# A nanobody against a bacterial pleckstrin homology domain

The target is a pleckstrin homology domain-containing protein from Bacillaceae, possibly a single domain of the full protein. The site is a helical stretch near its C-terminus, polar at one end and hydrophobic at the other, together with the nearby N-terminal segment.

Target sequence: MKRISSQSYFTVKRRIEWNKQYSVEVQHSLDLFEDKIVTSSQSFFLKDVFDLSYKPFSTGTGILYLHTNQGVFPFQIQSNPQDFIEAFRVLK

Starting nanobody: EVQLVESGGGLVQAGESLRLSCAASGSTSGIGIMGWYRQPPGKQREGVAAITPEGITIYAESVKGRFAISKANAKNTVYLQMNSLRPEDTAVYYCKVNRGGRPYWGQGTQVTVSS

Predicted starting complex, target first:
């Protein structure tokens, strides 16, 4: 199965060291295949992903939403997802 | 700004072939995915084929094995070879490119397939 497109996203982990709180961004990818989208933690059959939508923030970041039969899954992104979304739309 | 010029549409009989072209001009650095959409009569626009900057081709199930997308990077041109055409392929075909995170669309070219 050949990866068609990839979209990076991040999660934020909260760490406490030496009585100080700080946040670390951990990078991951959404990978699009002909039959599925694979995230860092799970896979979605493509037939079960009904739509992708993107809400940009004014700072050049945003949220990509996967609309699935199991609900809506948000992914925080720092790069424009339009190529990923277009590849998905052609496959559906 | 990117300007898209489509060509190659027309009227053909079922089983025949057509080749669509879409040339991008203007500010063409940073073009991402390029592709073709179509709008059949009375229906919503649907994806047909796309090609990534890396050259990976993607097809809607309904055209797989009959249509082939390709590009000429030096010309910023994307092509759609449409073989074994069927009456249900009748639609206005639109070229679409992404650049700088923005979509650009052509004006569309009519493809009509008679039985």
């Amino acid at each position: 199965m050949k990866r068609i497109s990839s979209q990076s996203y991040f999660t934020v982990k909260r760490r406490i060291e030496w009585n100080k709180q700080y946040s670390v961004e951990v990078q991951h990818s959404l990978d699009l295949f002909e039959d599925k989208i694979v995230t860092s933690s799970q896979s979605f059959f493509l037939k079960d992903v009904f739509d992708l939508s993107y809400k940009p923030f004014s700072t050049g970041t945003g949220i990509l939403y996967l609309h699935t039969n199991q609900g809506v899954f948000p992914f925080q992104i720092q790069s424009n997802p339009q190529d990923f979304i277009e590849a998905f739309r052609v496959l559906k | 700004e990117v300007q898209l010029v489509e060509s190659g549409g027309g009227l053909v009989q079922a089983g025949e072939s057509l080749r669509l072209s879409c040339a991008a001009s203007g500010s063409t650095s940073g073009i991402g995915i390029m592709g073709w959409y179509r709008q059949p009569p009375g229906k919503q626009r649907e994806g047909v084929a796309a090609i990534t900057p890396e050259g990976i081709t993607i097809y809607a199930e309904s055209v797989k094995g009959r249509f082939a997308i390709s590009k000429a990077n030096a010309k910023n041109t994307v092509y759609l070879q449409m073989n074994s055409l069927r009456p249900e392929d009748t639609a206005v075909y639109y070229c679409k490119v992404n650049r700088g995170g923005r979509p650009y669309w052509g004006q569309g070219t009519q493809v009509t397939v008679s039985s």

Numbering is sequential along each chain, not by an antibody scheme. All structures and changes in binding here are computed, not measured.

At the start, the binder's I33 in CDR1 lies against target D83, E86 and A87, with a backbone hydrogen bond to D83. CDR2 covers the hydrophobic patch around target I4 and V90, while CDR3 meets Q82, D83 and E86. In the framework, Y37 hydrogen-bonds to target E86 and K64 forms a salt bridge with target E34.

Each step edits the best design so far, called the reference. Edited positions always belong to the binder, and the residues they touch belong to the target.

## Step 1: N98K + G101A

In CDR3, N98 rests on Q82 and hydrogen-bonds to its backbone and to D83, while G101 grazes N80 and Q82. The variant's affinity is estimated to be far lower than the reference's. It has no reliable modelled pose, so the cause is unclear, but a lysine near acidic D83 is evidently not enough.

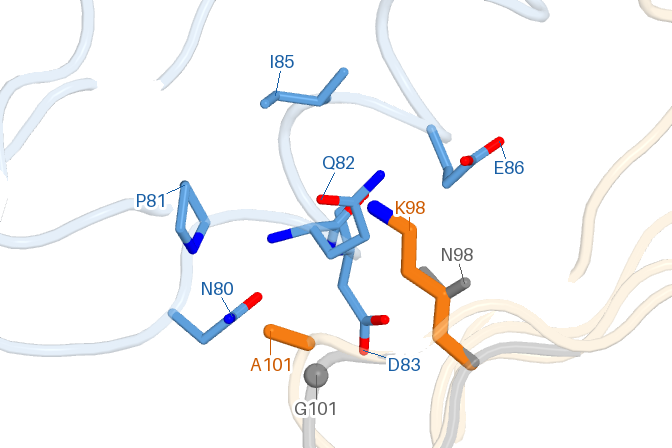
N98K + G101A laid onto the reference pose near N80, Q82, D83 and E86, with old side chains gray, new ones orange and target residues blue. Here and below, any dashes link polar atoms that lie close in one sampled model; a bond that most other predictions lack is treated as absent in the text.

## Step 2: K96Y + G100Q

K96 in CDR3 packs against E86 and forms a salt bridge with it, but sits near the like charge of R89. G100 has no lasting contact. The pair is predicted to bind better and becomes the reference. Y96 hydrogen-bonds to E86 and lies against it, perhaps easing repulsion from R89. Q100 makes no stable contact, though it may still contribute.

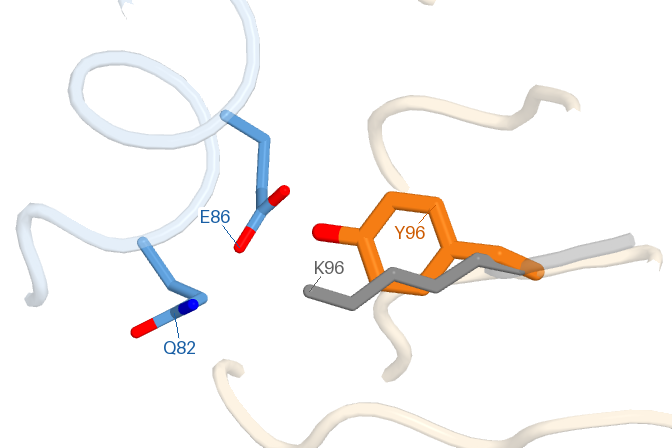
K96Y beside target Q82 and E86.

## Step 3: G32A + I56F + G101N

G32 in CDR1 brushes D83, I56 in CDR2 leans on K2 and I4, and G101 skims N80 and Q82. Applied to the reference, these edits are predicted to strongly disfavor binding. No dependable pose emerges. All three add bulk, and any could be responsible.

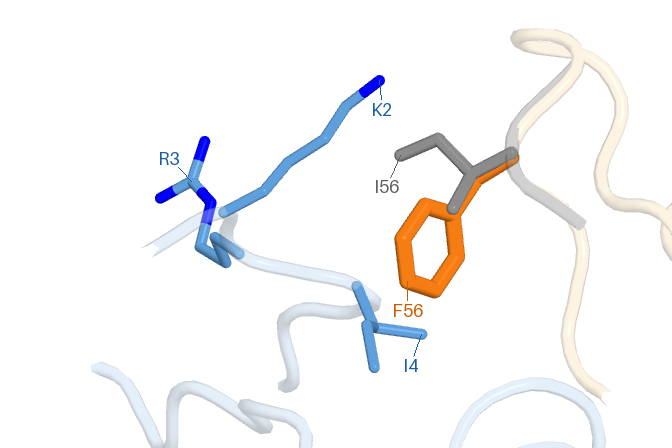
I56F overlaid on the reference pose near K2, R3 and I4.

## Step 4: A50M + I56Y

A50 in CDR2 lightly touches V90, and I56 rests against K2 and I4. The modelled variant probably binds much worse. Its placement is uncertain, but a second aromatic at 56 and a longer side chain at 50 suggest crowding.

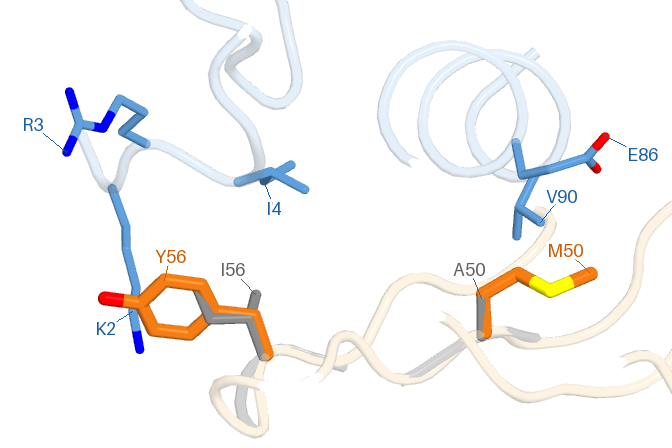
A50M + I56Y overlaid on the reference pose near K2, I4, E86 and V90.

## Step 5: I58M + Y96V

I58 in CDR2 sits among I4, A87, V90 and L91, and Y96 hydrogen-bonds to E86. Relative to the reference, the edits greatly weaken the predicted association. The complex cannot be modelled with confidence. Valine offers E86 no polar partner, and flexible methionine may fit the patch poorly.

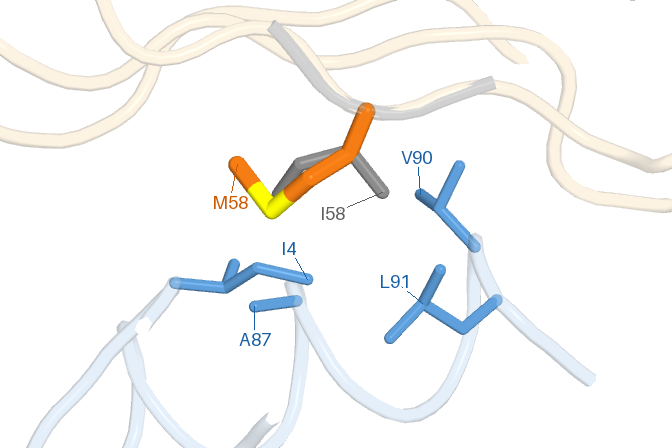
I58M overlaid on the reference pose among I4, A87, V90 and L91.

## Step 6: N98T + G101L

N98 hydrogen-bonds to Q82 and D83, with G101 at the edge of N80 and Q82. The prediction classes this pair as strongly affinity-reducing. Without a trustworthy pose, lost hydrogen bonds at 98 cannot be separated from lost glycine flexibility at 101.

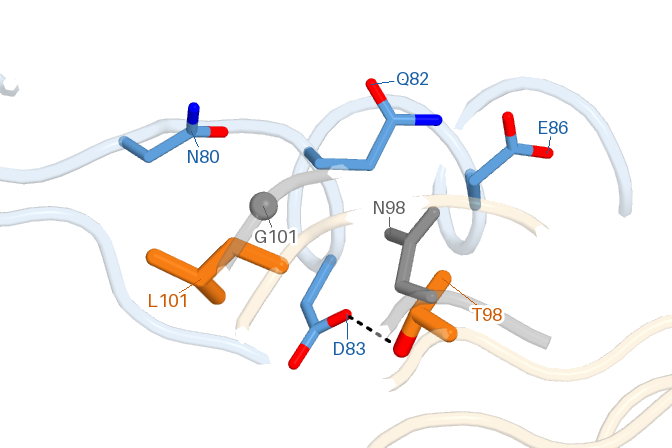
N98T + G101L near N80, Q82, D83 and E86.

## Step 7: N98L + Q100L

These edits replace N98, the partner of Q82 and D83, and Q100, which has no regular contact. Estimated affinity falls far below the reference's, and no clear binding mode appears. Two polar side chains become hydrophobic together, so neither can be blamed alone.

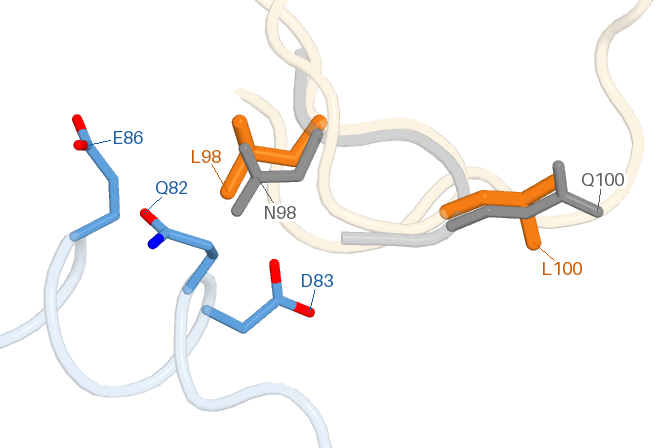
N98L + Q100L near Q82, D83 and E86.

## Step 8: I58K + N98H

I58 covers the hydrophobic patch, and N98 hydrogen-bonds to Q82 and D83. The variant comes out far worse in the prediction and has no settled pose. Burying lysine's charge among I4, A87, V90 and L91 would plausibly be costly, though the histidine may also matter.

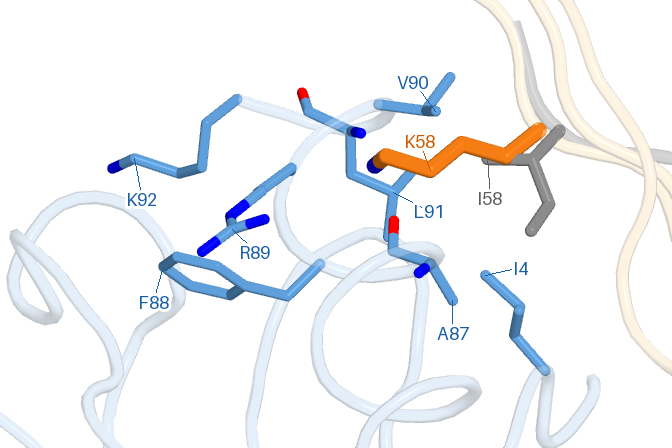
I58K overlaid on the reference pose near I4, A87, V90 and L91.

## Step 9: T57P + Y59E

In CDR2, T57 has no persistent contact and Y59 just reaches V90. Together the edits favor predicted binding, and both carry forward. P57 and E59 touch the target no more than their predecessors, so contacts do not explain the gain. Proline might stiffen the backbone between I56 and I58.

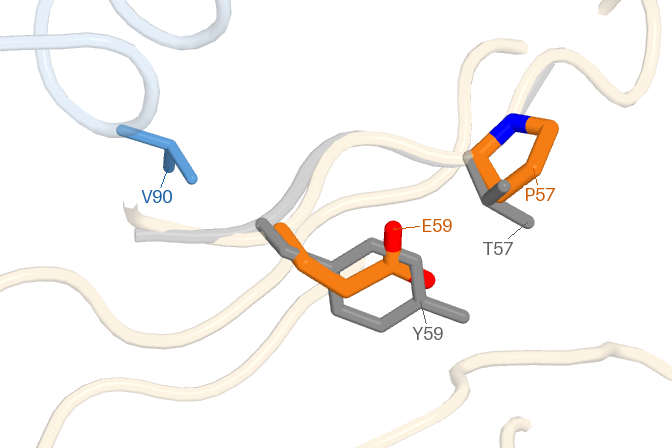
T57P + Y59E with target V90.

## Step 10: I56V + N98Q

I56 contacts K2 and I4, while N98 now rests on Q82 and hydrogen-bonds only to D83. This variant is expected to bind worse. The shorter V56 keeps I4 but loses K2. Q98 still lies against Q82 and hydrogen-bonds to its backbone, but gives up D83. Either loss could account for the decline.

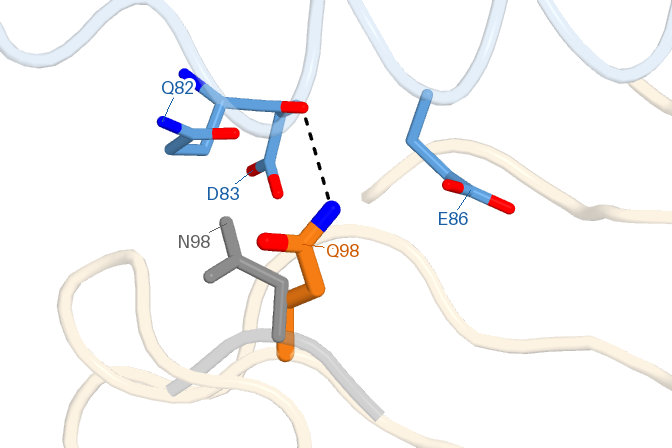
N98Q beside Q82, D83 and E86.

## Step 11: Y96K + N98L

Y96 now only packs against E86, and N98 contacts Q82 and D83. The edits strengthen the predicted association, giving a new reference. K96 restores the salt bridge to E86, despite nearby R89, and L98 spreads across Q82, D83 and E86, apparently trading a hydrogen bond for broader packing.

Context seems to matter: N98L fared badly in step 7, alongside Y96 and L100 and before the CDR2 edits. Its hydrogen bond to E86 gone, Y96 may also have become less useful than in step 2.

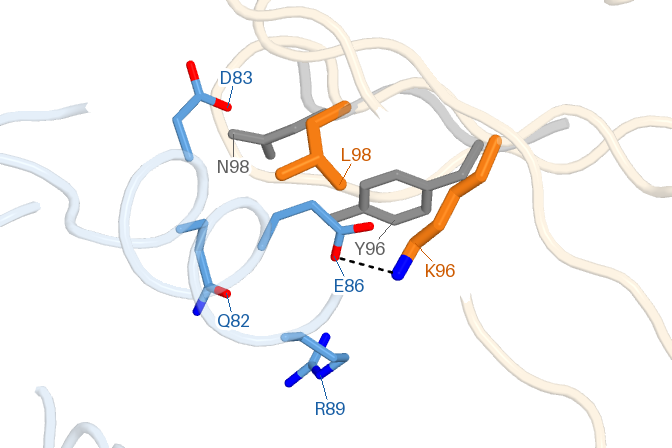
Y96K + N98L with Q82, D83, E86 and R89.

## Step 12: G32R + P53T + I58Y

G32 and CDR2's P53 both graze D83, and I58 occupies the hydrophobic patch. The set is computed to be strongly affinity-reducing, with no credible pose. Tyrosine's hydroxyl may be hard to bury in the patch, or arginine may not fit at 32.

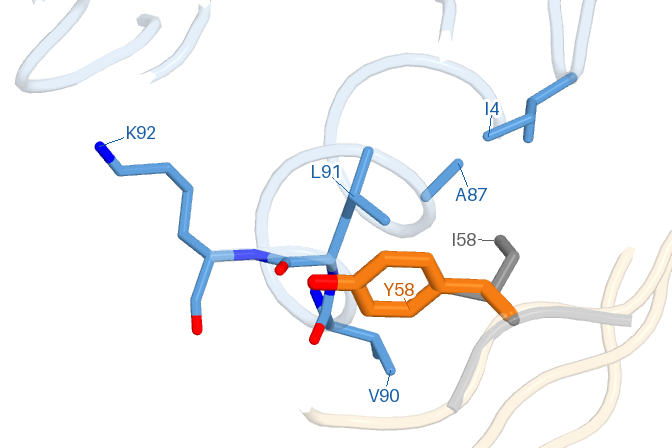
I58Y overlaid on the reference pose near I4, A87, V90 and L91.

## Step 13: G32N + A50P + G101R

A50 lies against V90, while G32 skims D83 and G101 skims N80 and Q82. Affinity is estimated to be far below the reference's, and the binder cannot be placed reliably. Replacing two glycines and adding a proline could distort the backbone.

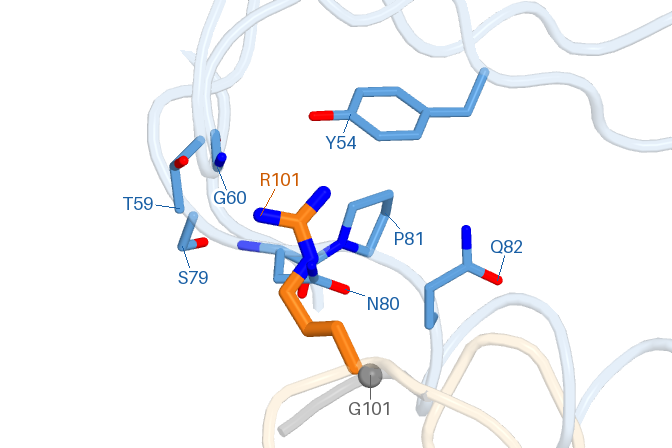
G101R overlaid on the reference pose near T59, G60, N80 and Q82.

## Step 14: L98Q + G101R

L98 spans Q82, D83 and E86, and G101 lightly contacts N80 and Q82. The predicted comparison is far worse, with the pose left unresolved. Both new residues have appeared in losing variants before, so the cause remains ambiguous.

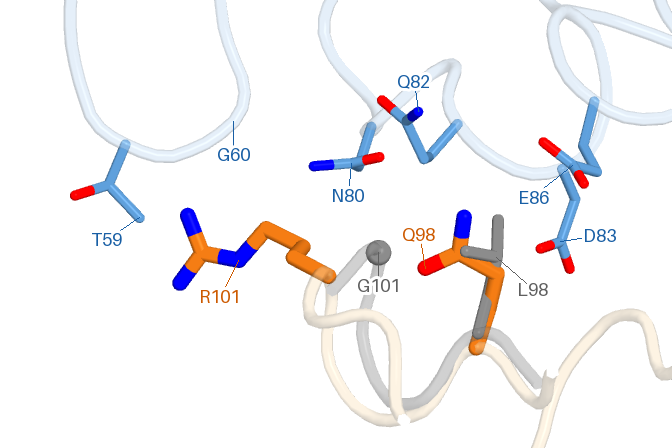
L98Q + G101R near N80, Q82, D83 and E86.

## Step 15: P53K + I58F + R102T

P53 brushes D83, I58 sits among I4, A87, V90 and L91, and R102 in CDR3 has no consistent contact. The edits favor binding in the model, and the variant becomes the reference.

F58 meets the same patch, K53 only grazes D83, and T102 stays clear. Elsewhere, the binder's Y37 gains packing against V90 and T52 against I4, while P57's backbone hydrogen-bonds to K2. A nonpolar ring may seat CDR2 more snugly, although no variant isolates that edit.

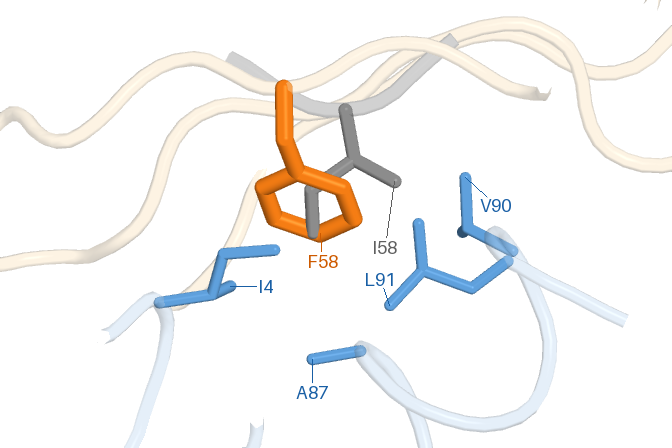
I58F among I4, A87, V90 and L91.

## Step 16: F58L + G101N

F58 covers the hydrophobic patch, and G101 just touches Q82. The modelled variant probably binds worse, so the reference stays. L58 keeps the same neighbors, N101 packs against N80 and Q82, and L98 regains contact with D83. However, T52 loses I4 and P57 loses its hydrogen bond to K2. This fits the idea that phenylalanine helps position CDR2, though N101 could share the blame.

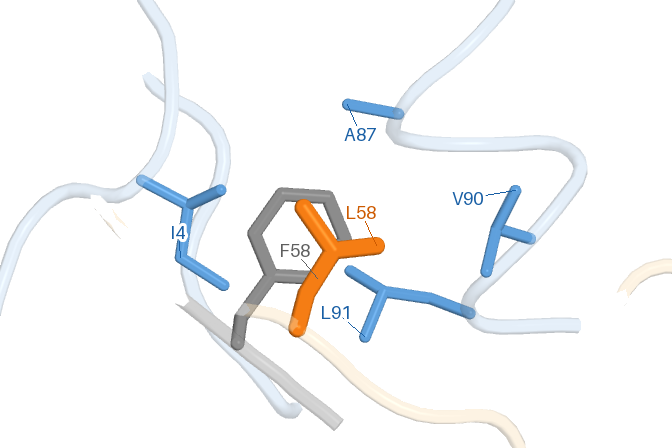
F58L among I4, A87, V90 and L91.

## The resulting design

The best design comes from step 15 and carries P53K + T57P + I58F + Y59E + N98L + G100Q + R102T, with K96 restored. It is predicted to bind far better than the start, through a confidently modelled interface.

Final nanobody: EVQLVESGGGLVQAGESLRLSCAASGSTSGIGIMGWYRQPPGKQREGVAAITKEGIPFEAESVKGRFAISKANAKNTVYLQMNSLRPEDTAVYYCKVLRQGTPYWGQGTQVTVSS

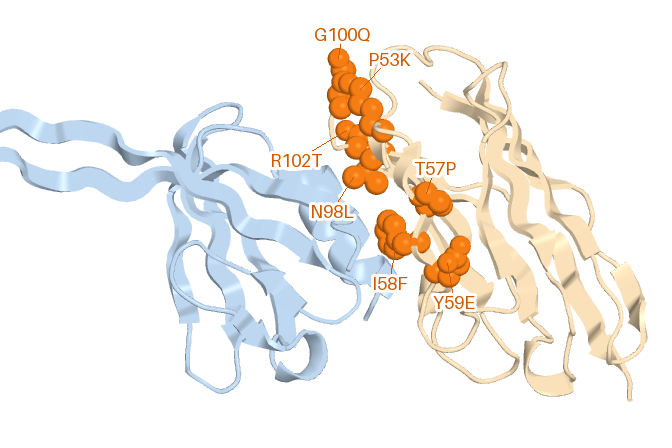
The whole final complex, with the target pale blue, the binder pale orange and side chains that differ from the start as orange spheres.

## What the target wants

The predictions favor nonpolar cover for target I4, A87, V90 and L91. Phenylalanine at binder position 58 supplies it in the best design, supported by A50, T52 and I56, with the P57 backbone bonding to target K2. Isoleucine also serves at 58, whereas variants with methionine, lysine, tyrosine or leucine there all lose ground.

Target E86 appears to want polar partners: binder Y37, plus lysine or, in some contexts, tyrosine at 96. Binder I33 and K64 keep their contacts with the helix and target E34, but are never varied. Position 98 takes asparagine for hydrogen bonding or, in the K96 background, leucine for packing against Q82 and E86.

The predictions discourage replacing the binder's G32, A50, I56 or G101, and putting a charge into the hydrophobic patch. Because edits always come in groups, these are cautions about combinations, not verdicts on single residues.